# Fitting a nanobody to a charged face of a bacterial histidine kinase

Charged side chains are comfortable in water, and a binder that covers them must compensate for the water it displaces. That was the problem posed by this site on a bacterial histidine kinase, a mostly helical surface where glutamates and arginines lay among a few nonpolar residues.

Target sequence: MKGRLLIVEDEPGIRNLLAQLFRAEGYETDVAVDGEEAIVYLQEAVYDLLLMDVNMPGRTGIEVLRHQDRIGRRVRTILMTALGEKEAMEEAKRLGVVAFFGKPFDIFELKKEVTVQISHDVSG

Starting nanobody sequence: QVQLQESGGGLVQAGGSLRLSCAASERSARIVSMGWYRQAPGKEREFVATIDFLGETKYADSVKGRFTISRDNAKNTVYLQMNSLKPEDTAVYYCAAIALLGGLLERYWGQGTQVTVSS

All structures and binding effects described here were inferred by computation, and none was measured. Numbering runs sequentially along each chain, not by an antibody scheme. Substitutions were always in the binder, and each mutant was compared with its parent, the best design up to that point.

## CDR3 and CDR2

The first mutant carried L100N in CDR3, the binder's third antigen-binding loop. The starting design could not be placed reliably on the target, so L100 had no known partners. The substitution left the predicted hold on the target looser. The mutant's placement was also uncertain, so no contact explained why a small amide did worse than leucine.

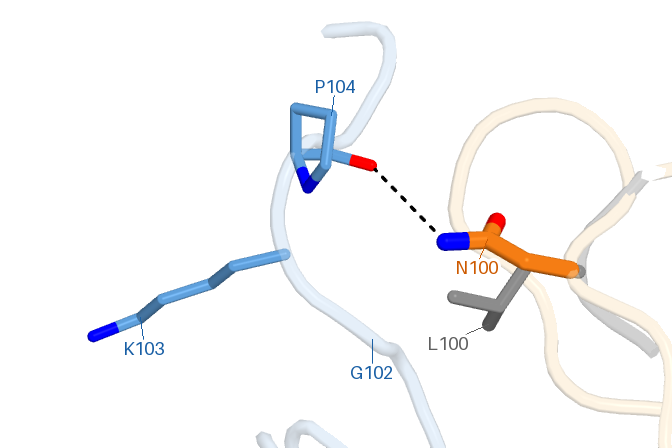
L100N near target G102, K103 and P104, with the old binder laid onto the new pose, the old side chain gray, the new one orange and target residues blue. These views use one predicted model apiece and draw its polar contacts as dashes; the text follows the consensus of the predictions, so the two can differ.

L100K replaced the same leucine with a long, positively charged side chain. The computed association seemed to hold, and the parent was kept. No dependable pose emerged, but lysine's hydrocarbon stem may have stood in for leucine better than asparagine could.

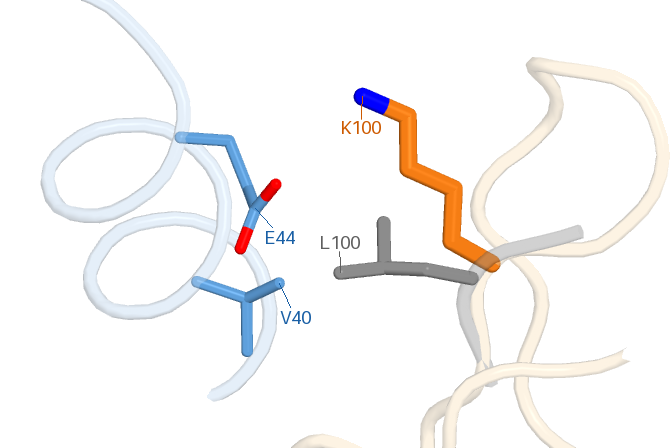
L100K, shown with target V40 and E44.

K58R exchanged a CDR2 lysine, whose partners were unknown, for arginine. The expected effect on affinity was detrimental. The binding geometry stayed unresolved, although the result suggested that positive charge alone did not define what this position needed.

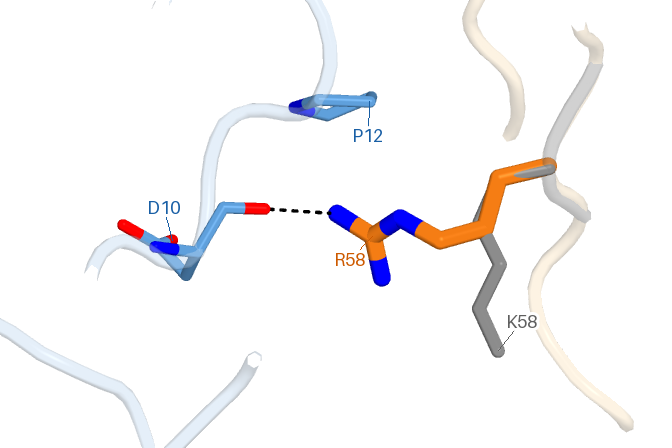
K58R with target D10 and P12, the old binder overlaid on the new pose.

L105G removed the side chain of another CDR3 leucine with no assignable contacts. The modelled grip became weaker than the parent's. Glycine offers less nonpolar surface and frees the backbone, and without a trustworthy pose either could have been responsible.

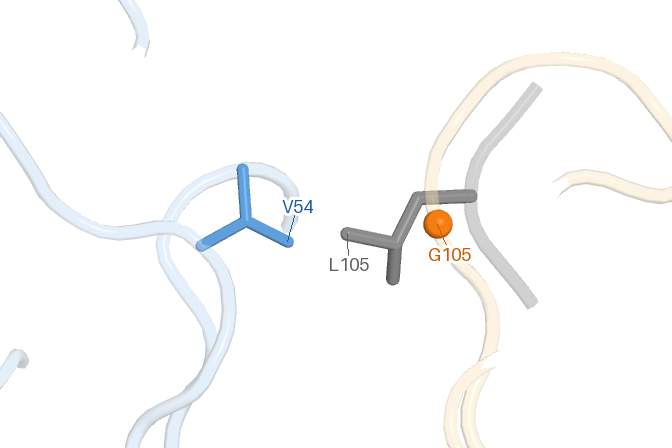
L105G with target V54, the old binder overlaid on the new pose.

## Side chains across the three loops

In CDR1, S33G stripped away a small polar side chain whose surroundings were undefined. The predicted association seemed to deteriorate. This mutant also lacked a settled position, so lost bulk and added flexibility were only possible explanations.

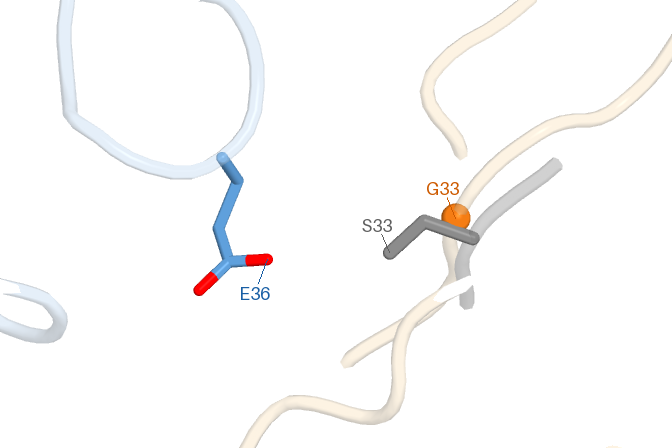
S33G, shown with target E36.

E56W put a large aromatic ring in place of a CDR2 glutamate with no established partner. The computed effect on affinity was unfavorable. The complex remained ill-defined, and the cost could have come from either the missing charge or the added bulk.

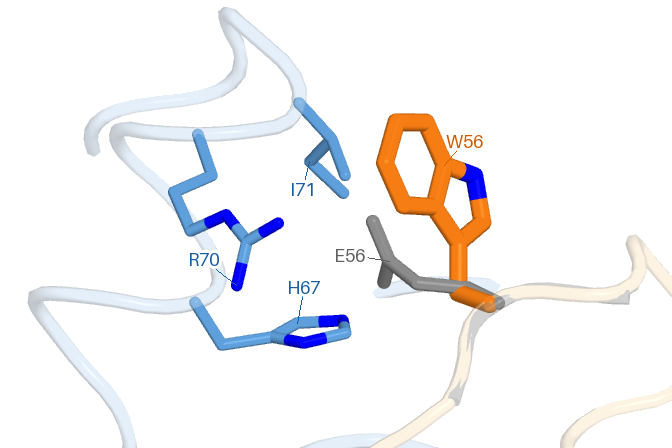
E56W with target H67, R70 and I71, the old binder overlaid on the new pose.

L105R returned to the unplaced CDR3 leucine, this time introducing a long cation. It loosened the predicted hold. No contacts could be assigned, but since both glycine and arginine had fared worse than leucine, the position plausibly preferred nonpolar bulk.

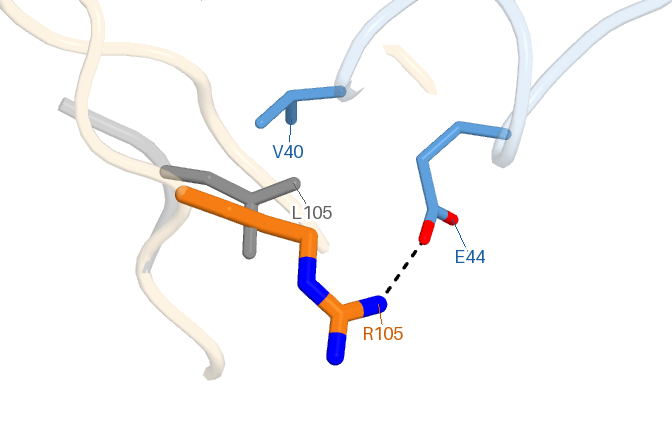
L105R with target V40 and E44, the old binder overlaid on the new pose.

V32W enlarged a CDR1 valine whose neighbors on the target were likewise unknown. The modelled association appeared to weaken. Tryptophan may have been too large for this part of the loop, though there was no reliable structure to confirm it.

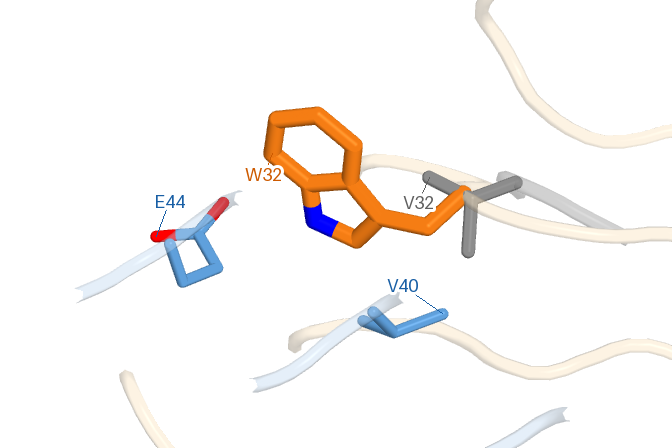
V32W, shown with target V40 and E44.

## CDR1 and CDR2

E56D shortened the CDR2 glutamate, still without a known partner, by one methylene group. No effect on affinity was expected from the calculation, and the starting design remained the parent. The pose was again uncertain. Set beside E56W, the result hinted that a modestly sized acid suited this position, whatever its exact reach.

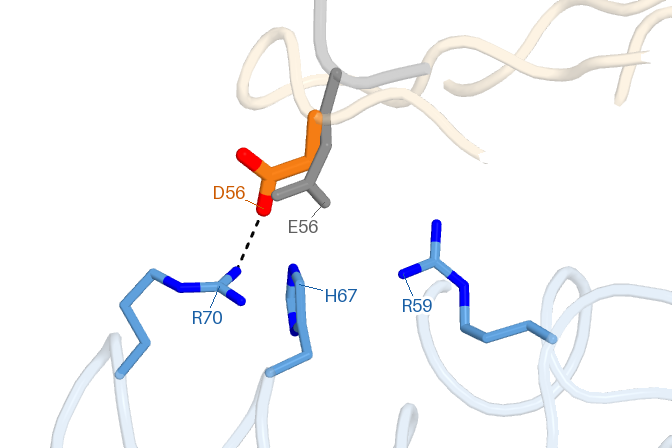
E56D, shown with target R59, H67 and R70.

S33I replaced the CDR1 serine, which had no defined contacts, with a branched hydrocarbon. It left the predicted hold far tighter, and this mutant became the parent. The binder now adopted a well-defined pose, with I33 resting against target E36, I39 and V40. Isoleucine probably covered the nonpolar patch on this helix in a way that neither serine nor glycine could. Burying such a patch releases water and can anchor an otherwise polar interface.

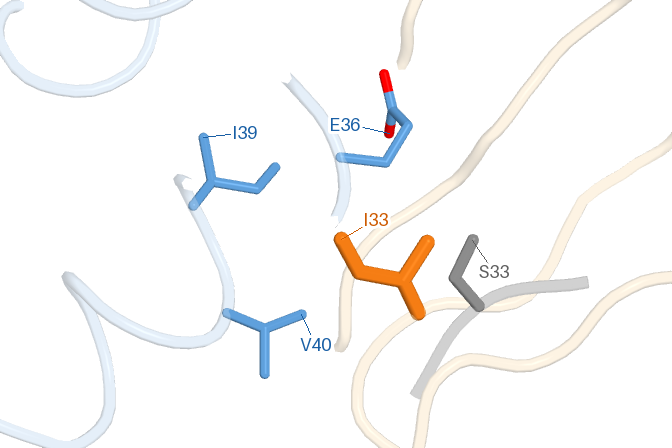
S33I, shown with target E36, I39 and V40.

K58F altered a lysine that lay against target R59 and E63 and formed a salt bridge with the latter. The computed association seemed to improve greatly, and F58 was carried forward. The ring touched the same residues, without the salt bridge. Long charged side chains also offer surfaces to pack against, and phenylalanine may have exploited them while removing a positive charge from beside target R59. Arginine, tried earlier, would have kept that charge. An exposed salt bridge can be worth less than the packing that replaces it.

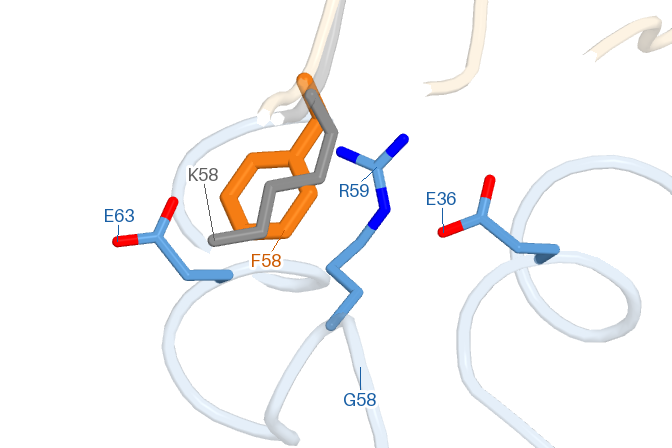
K58F, shown with target E36, G58, R59 and E63.

R30S/F58Y changed a CDR1 arginine that paired with target E44, along with the ring beside target R59 and E63. The predicted effect on affinity was detrimental, so the parent stayed. S30 made no lasting contact with the target, Y58 kept the ring's partners, and binder V32 gained a contact with target Q43. Losing the salt bridge was a plausible cause, but a penalty from tyrosine's hydroxyl could not be excluded because the substitutions came together.

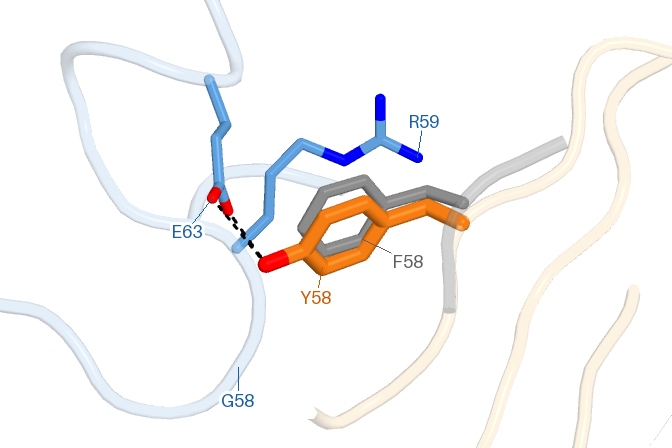
F58Y, shown with target G58, R59 and E63.

L54Q placed a polar amide at a CDR2 position where leucine had no persistent contact with the target. It left the modelled hold about as it was and was not retained. Q54 found no steady partner either, which probably explained the tolerance. Elsewhere, binder I33 lost its contact with target I39 and binder D52 lost its hydrogen bond to target H67, with no evident net cost.

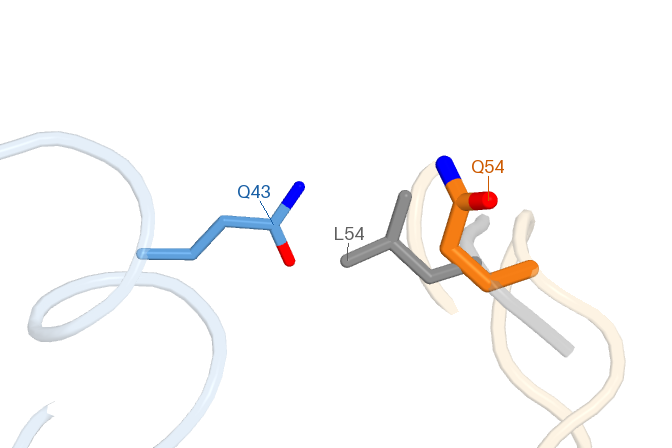
L54Q, shown with target Q43.

## CDR3 and the target helix bearing V40

L100I/L104R changed two CDR3 leucines, of which L100 lay against target V40 and E44 while L104 had no consistent partner. The predicted association seemed to improve, and both substitutions passed into the parent. I100 touched the same residues as leucine had, and R104 made no stable contact. Isoleucine's branching may have fitted the helix better, or arginine may have added a longer-range attraction to this acidic face. The contacts did not settle which substitution mattered.

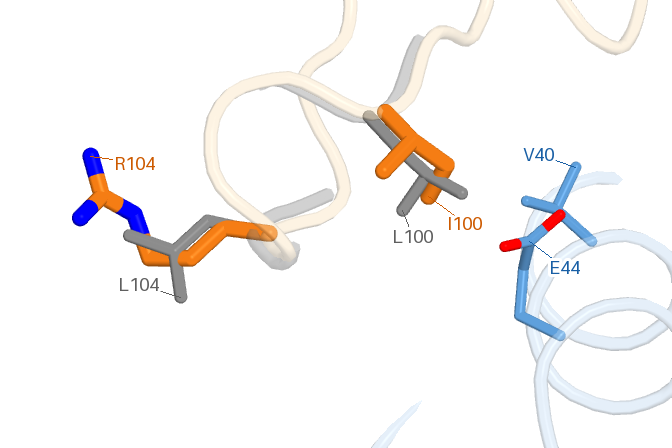
L100I/L104R, shown with target V40 and E44.

F58L/I100R replaced both the ring lying on target R59 and E63 and the isoleucine lying on target V40 and E44. The expected effect on affinity was harmful, and neither substitution was kept. L58 retained the ring's partners, while R100 formed a salt bridge with target E44 but no longer packed against target V40.

The changes spread further. Binder F53 gained contacts with target I39 and V40, but binder F47 parted from target E36, binder I98 parted from target V40, and binder T50 lost its hydrogen bond to target R59. The new interactions apparently did not repay these losses, though neither substitution could be blamed alone.

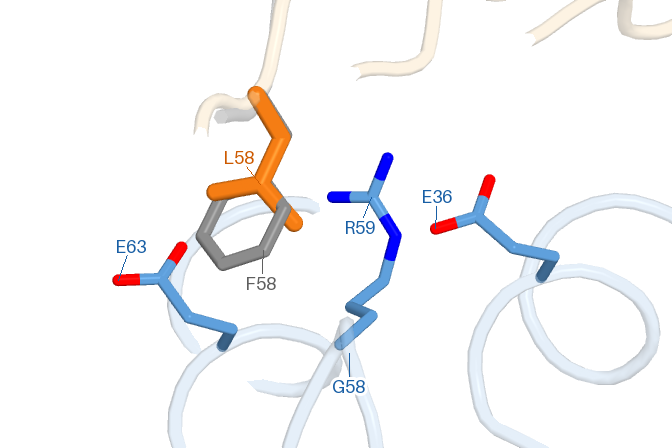
F58L, shown with target E36, G58, R59 and E63.

## The whole interface

The best design overall was S33I/K58F/L100I/L104R. It was predicted to bind far better than the starting nanobody, and its modelled interface was well defined.

Final sequence: QVQLQESGGGLVQAGGSLRLSCAASERSARIVIMGWYRQAPGKEREFVATIDFLGETFYADSVKGRFTISRDNAKNTVYLQMNSLKPEDTAVYYCAAIAILGGRLERYWGQGTQVTVSS

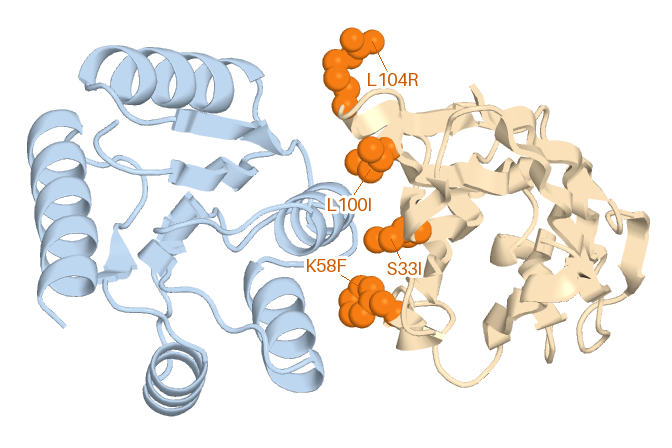
The final complex, with the target pale blue, the binder pale orange and the side chains that differ from the start as orange spheres.

The predictions favored a nonpolar center built around target V40, which was covered by binder V32, I33, I98, I100 and L105. The clearest single gains came from a branched aliphatic side chain at binder position 33 and from phenylalanine at position 58, against target R59 and E63. Binder F47, F53 and L54 extended the packing in the final model, although position 54 had tolerated glutamine.

Around that center, the favored design matched the target's polar groups. Binder R30 paired with target E44, binder R107 with target D34 and E37, and binder E56 with target R70. Hydrogen bonds joined binder T50 to target E36 and R59, and binder D52 to target H67. Most of these pairings were never tested individually.

The predictions argued against glycine at binder positions 33 and 105, tryptophan at 32 and 56, arginine at 58 and 105, and asparagine at 100, although those comparisons lacked a reliable pose. R30S/F58Y and F58L/I100R were disfavored only as pairs. Overall, the predictions favored aliphatic side chains over the helix's nonpolar patch, a phenyl ring beside target R59, and complementary charges at the rim.